# Side-chain changes in a minibinder against a TauD/TfdA family dioxygenase

Target, a TauD/TfdA dioxygenase family protein from Actinomycetes: MNPPAASILRAEVIPPYGGDTQWANTVAAYAGLSAPLRRLADGLRAVHRFAPPDGTTATEDYQRRVNRRPLLTEHPVVRVHPETGERALYVNPGFTSHIVDVSPHESRRLLGLFYDELVRPEYTVRFKWEPGSIAFWDNRATVHLAPSDLTGEHDRRLYRVTLVGDVPQGPDGRPSQALDGEPFDAA

Starting minibinder, 65 residues: MWAARYEFEGQVYEGDAAFRRPDGERAPDVLFFKTESIDEARLRRLAERLAEAQRRPGAIEYRPR

Predicted starting complex, target first:
């Protein structure tokens, strides 16, 4: 329910090809929406389905998810950064199931619009890992996008440390809320 | 991106910073460095100090690339 405030990742073993990682500036992506769409997004909440593959500091959460039904949490679509007050798009194609209180069709198209904004080149950075590379990022203002071009035959080892974060809050101050989860049908 | 330099526990980390211009009170939201060796305990301390430096950016030096 409370995601990390920040993460640091260090590469030990990196294949010679593939595996580049991207981050998106979620604050810039929010600001880049038109004013009507920012107002719409400010009032939305979405269910996230937590997937298991996070780093060492999430071990207890990982084991719990493996042994139980997926954890569902309702989050604001727009998260307010607890230190800066900046608004950020808080959706992730890997975890976000649907926007609540709209039709499945509306949810799919709104999320598609938000994802397209997040991945605009002007809001992203791509990083080529080398052995010994370190990346540090603020999870409350960025989203880490895992590489999509990994082949299953390459040895790749990175280790991660995360710093404890707050429960997300939206523009109205309403915090995230854990849900007792059954999978929701995607439209 | 900007070139970044940070000294921590007698070691200099050089690399890059992204997303937030470093001309304000807050350091950039993403930092990239490289080092030959670091253990997990030191990596955690580095992360904690980088998060603190994000709020008070005087310890990290930046240059345009």

At the site, a binder strand pairs with the target strand containing I134 and F136. The binder's helix lies across target I8, Y159, V161 and L163, while its loops reach toward target W23 and V125 and the acidic E83, E86 and D138.

All structures and binding outcomes are computed, and none has been tested experimentally. Each mutant is compared with the parent sequence, meaning the best design so far.

## F19I and A47L

If the binder is given F19I and A47L, it is predicted to bind the target far worse. Binder F19 nestles among target W23, A24, N25, Y123, T124, V125 and T142, whereas I19 makes no lasting contact. In the helix, L47 keeps target I8 but trades L163 for I134 and V161. Losing the aromatic ring is a plausible cause, although the changes are not separated.

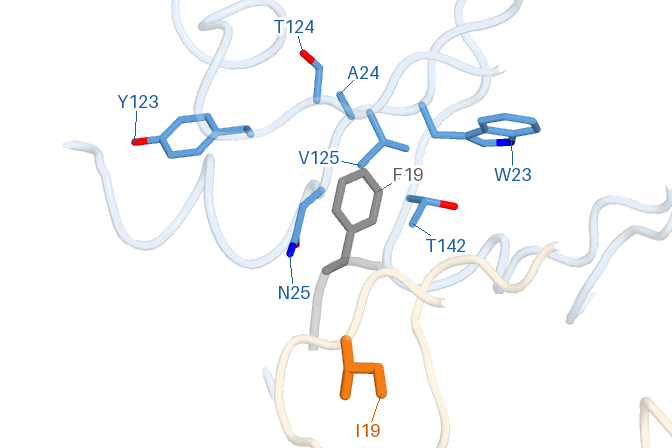
F19I near target W23, Y123 and V125, with the old side chain gray, the new one orange and target residues blue. Here and below, any dashes link polar atoms that lie close in one sampled model; the text goes by what most predictions agree on, which may be fewer bonds.

## F19Q, E36F and L43Q

In the F19Q, E36F, L43Q mutant, the predicted hold on the target is weaker. Binder Q19 only grazes target N25, and F36 loses a backbone hydrogen bond to target R10. Binder Q43 forms hydrogen bonds with target I8, R10 and Y159, which apparently do not offset the losses.

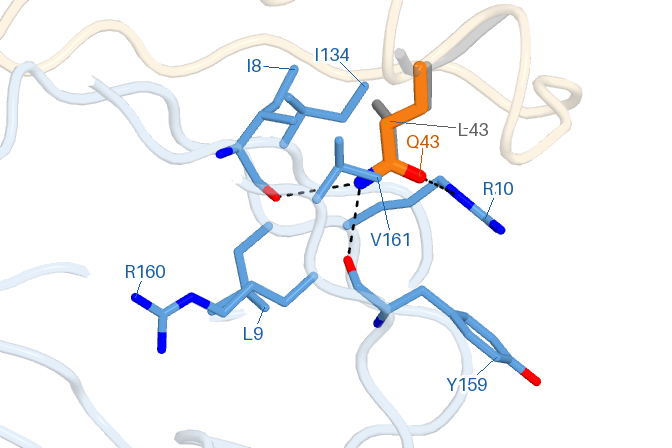
L43Q beside target I8, R10, Y159 and V161.

## R44V

Introducing R44V leaves the predicted affinity about the same, and the change is not kept. Valine preserves this helix position's contact with target V161 but cannot hydrogen-bond to the T162 backbone, suggesting that this bond contributes little.

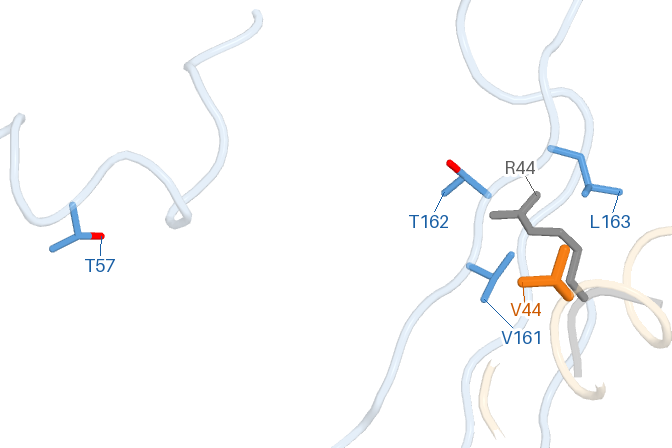
R44V beside target V161, T162 and L163.

## R20F, T35V and E36P

The binder's loops are altered by R20F, T35V and E36P, and its modelled grip tightens. F20 gives up a salt bridge to target E86, which binder R21 takes over. V35 and P36 keep the backbone hydrogen bonds to target R10, and V35 the bond to target G132. Proline may stiffen the loop in its bound shape, but no change can be credited individually. This mutant becomes the parent sequence.

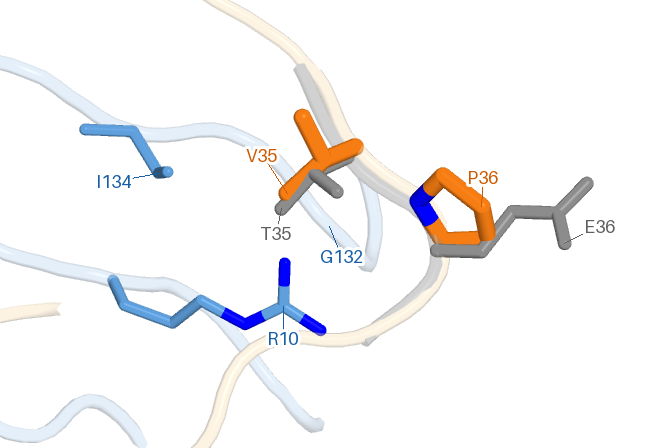
T35V and E36P beside target R10, G132 and I134.

## P28A and D39S

Given P28A and D39S, the binder is predicted to bind better. Neither new loop residue contacts the target consistently, and of the old pair only D39 brushes it, at Y159. Binder V30 now meets target W137, perhaps because removing the nearby proline lets the backbone settle. Both changes are carried forward.

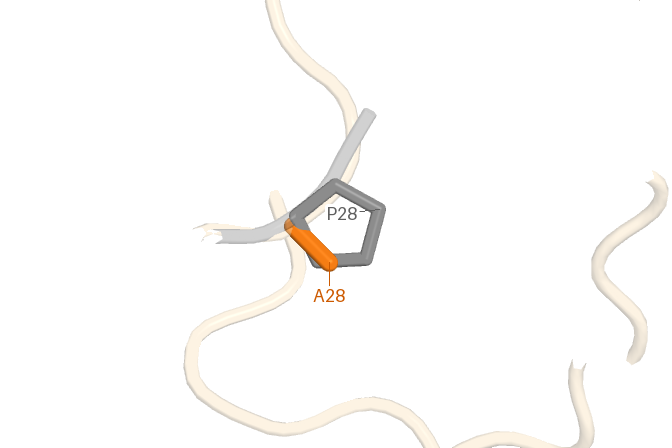
P28A, with no target residue near enough to draw.

## F33I and E48Y

In the F33I, E48Y mutant, the computed hold is much weaker. Binder I33 keeps the strand's backbone bond to target I134, while helix residue Y48 largely loses the contact that glutamate makes with target L163. Binder K34 also withdraws from target G132 and S133, and binder L43 from target V161, suggesting that both strand and helix are disturbed.

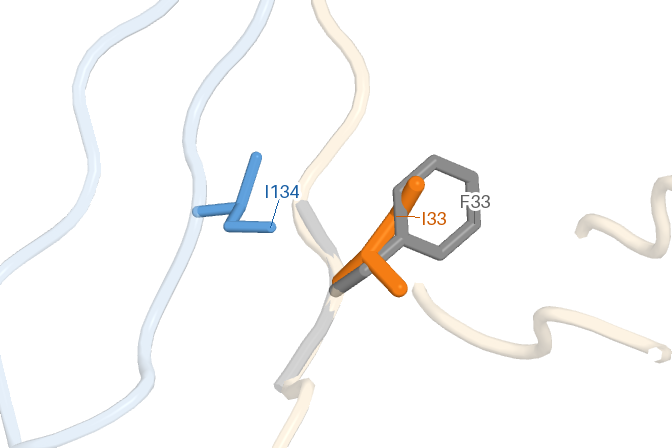
F33I beside target I134.

## F33Y and A47I

Introducing F33Y and A47I sharply lowers the predicted affinity. Binder Y33 still pairs with target I134. Binder A47 fits against target I8, F136 and L163, whereas I47 touches I8 and V161. A larger side chain may keep the helix from seating closely, which would also fit A47L, but neither is tested alone.

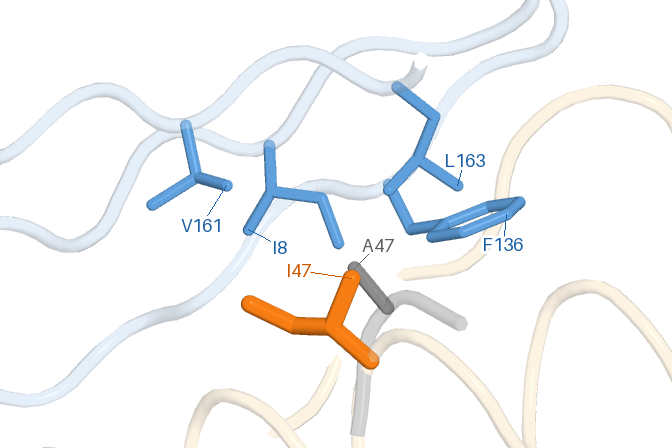
A47I beside target I8, F136, V161 and L163.

## R42T

The binder is altered by R42T, and its predicted grip stays much as it was. Neither residue at this helix position engages the target steadily, which probably explains the tolerance. The parent sequence is retained.

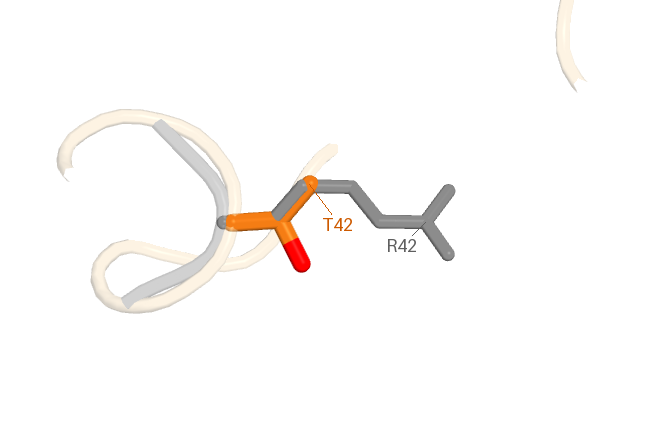
R42T, with no target residue close enough to show.

## L43Y

With L43Y, the binder is expected to bind worse. Tyrosine touches the same target residues as leucine and adds hydrogen bonds to the backbone of target I8, R10 and Y159. However, binder R44 loses target V161 and binder V30 loses target W137. The larger ring may shift the binder at a cost that the new contacts do not repay.

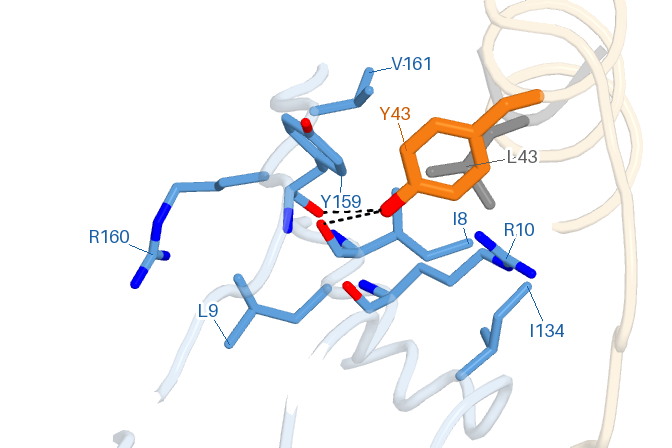
L43Y beside target I8, R10, I134, Y159 and V161.

## D29V

In the D29V mutant, the predicted hold is stronger. Binder loop residue D29 makes a backbone hydrogen bond with target D138, but also brings like charges together. V29 gives up that bond and only skims target F136, while binder A28 gains contact with target N25. Relief of charge repulsion is the likely benefit, and D29V joins the parent sequence.

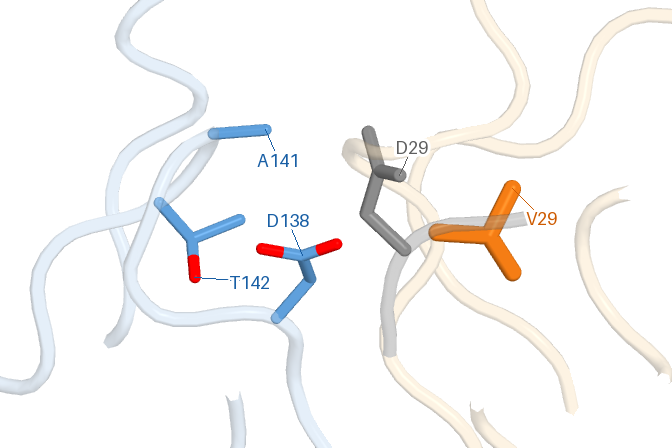
D29V near target D138, A141 and T142.

## A28N

Introducing A28N leaves the computed affinity essentially unchanged. Asparagine rests against target N25 as alanine does, so this loop position seems to accept either. New contacts with target T84 and T142 bring no evident gain, and A28 stays.

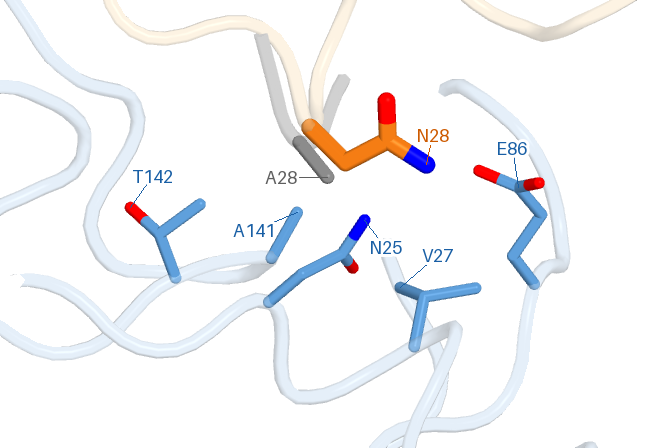
A28N near target N25, V27 and T142.

## F33L

The binder is altered by F33L, and its modelled grip loosens. Leucine keeps the backbone bond to target I134 and adds packing there, but binder K34 loses target G132 and S133, and binder A28 loses target N25. The contacts at position 33 do not explain the decline; phenylalanine may support the strand from within the binder.

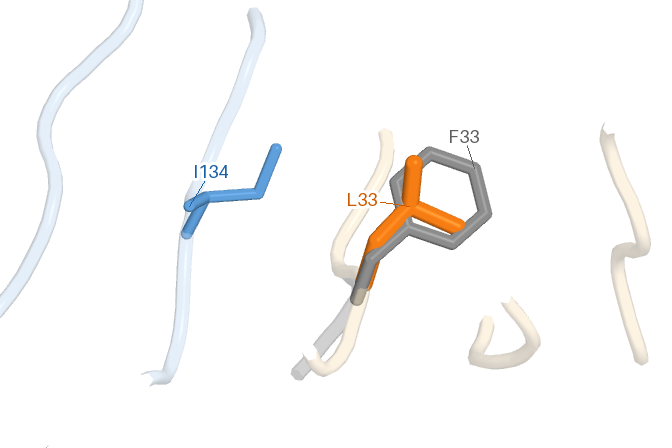
F33L beside target I134.

## A28V, F32K and F33Y

If given A28V, F32K and F33Y, the binder is predicted to bind far worse. Binder F32 sits among the hydrophobic target residues W23, V125, F127 and A135. Of these, K32 keeps only F127, turning to a salt bridge with target E130. Binder Y33 and L31 lose their backbone bonds to the target strand, and V28 leaves target N25. A charge in place of the ring plausibly unseats the strand, though the other changes may contribute.

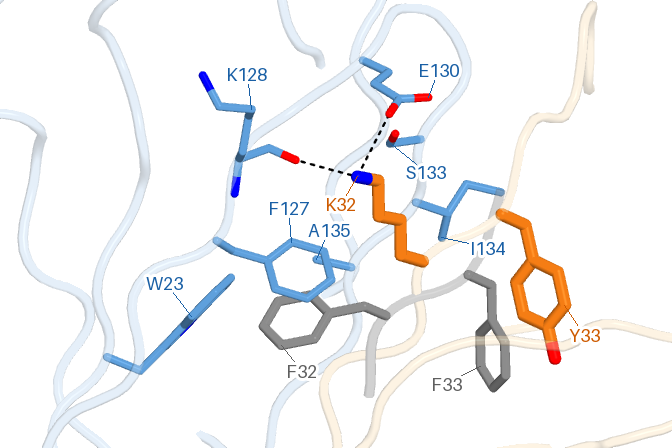
F32K and F33Y near target W23, F127, E130 and I134.

## V35A

In the V35A mutant, the expected hold is about the same. Alanine keeps the backbone bonds to target R10 and G132 and the contact with I134, so this loop position appears to work mainly through its backbone. The parent sequence keeps V35.

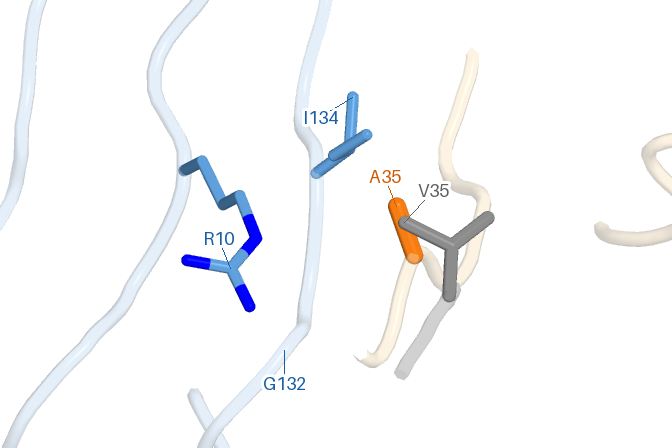
V35A beside target R10, G132 and I134.

## E40D, R44N and L46I

Introducing E40D, R44N and L46I into the helix greatly reduces the predicted affinity. The shorter D40 exchanges a hydrogen bond to target Y159 for a salt bridge with target R10, and lies near the like-charged target E12. Binder N44 loses the bond to target T162, and I46 scarcely reaches target I8. Since R44V loses the same bond harmlessly, the other losses may matter more.

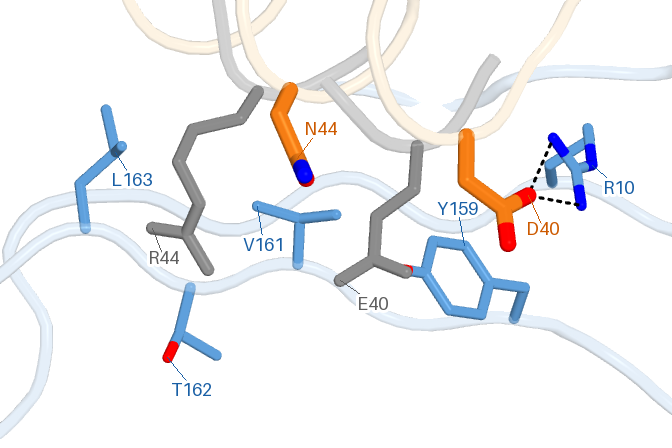
R44N and E40D near target R10, Y159, V161 and T162.

## A18I, E25Q and R44K

The binder is altered by A18I, E25Q and R44K, and its predicted grip slackens. Strand residue I18 still touches target V125, and K44 keeps target V161 without bonding to T162. In the binder loop, Q25 loses both the hydrogen bond to target N25 and the contact with target V27, a possible cause that this mutant does not isolate.

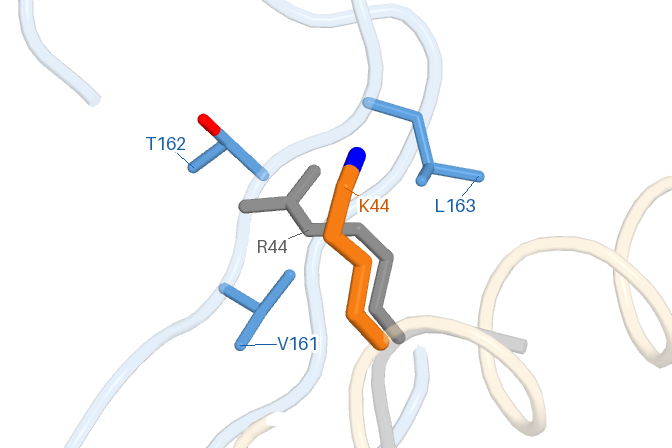
R44K beside target V161, T162 and L163.

## A27Y and F32I

Given A27Y and F32I, the binder is expected to bind far worse. Its loop position 27 moves from target H81 to T84. Binder I32 retains target F127 and A135 but loses W23 and V125, both of which K32 also loses. This suggests that the pocket needs the ring's reach as well as hydrophobicity, although Y27 may share the cost.

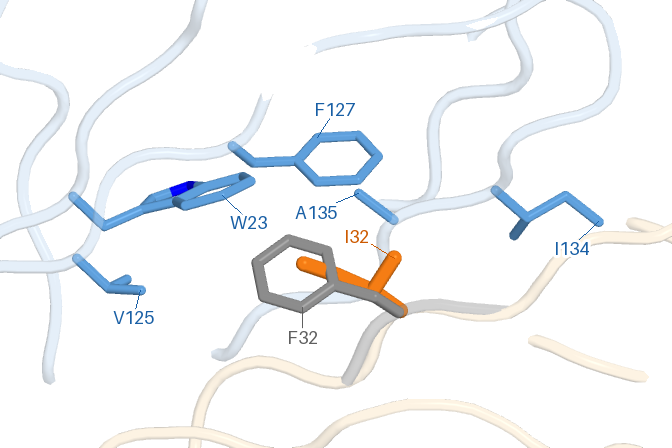
F32I near target W23, V125, F127 and A135.

## The design with R20F, P28A, D29V, T35V, E36P and D39S

The best design carries these six changes. Its interface is modelled with confidence, and it is predicted to bind far better than the starting minibinder.

Final sequence: MWAARYEFEGQVYEGDAAFFRPDGERAAVVLFFKVPSISEARLRRLAERLAEAQRRPGAIEYRPR

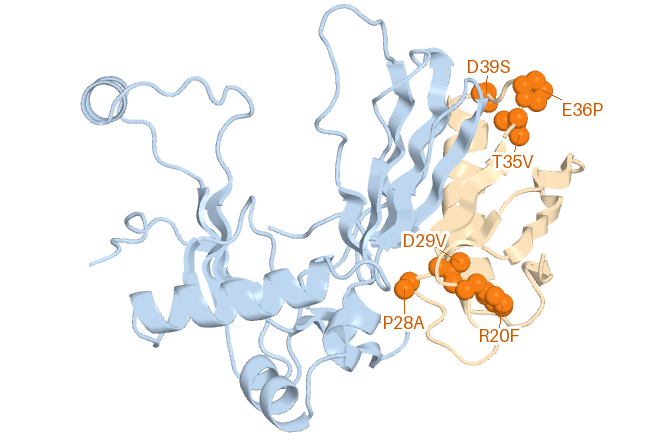
The final complex, with the target pale blue, the binder pale orange and side chains that differ from the start as orange spheres.

The predictions favor a binder strand whose L31 and F33 pair with target F136 and I134, with binder F19 and F32 covering the surface around target W23 and V125. Replacing either of those two rings is unfavorable, though tested only alongside other changes. Phenylalanine is also preferred at binder position 33, even though its target contact is through the backbone.

In the binder helix, the predictions favor leucine at 43 over side chains offering extra hydrogen bonds and, less certainly, a small alanine at 47 and retention of E40 and L46. Binder positions 28, 35, 42 and 44 each tolerate some change. Near target D138, the predictions favor a neutral residue such as valine at binder position 29, where an acidic side chain is best avoided even at the price of a backbone hydrogen bond.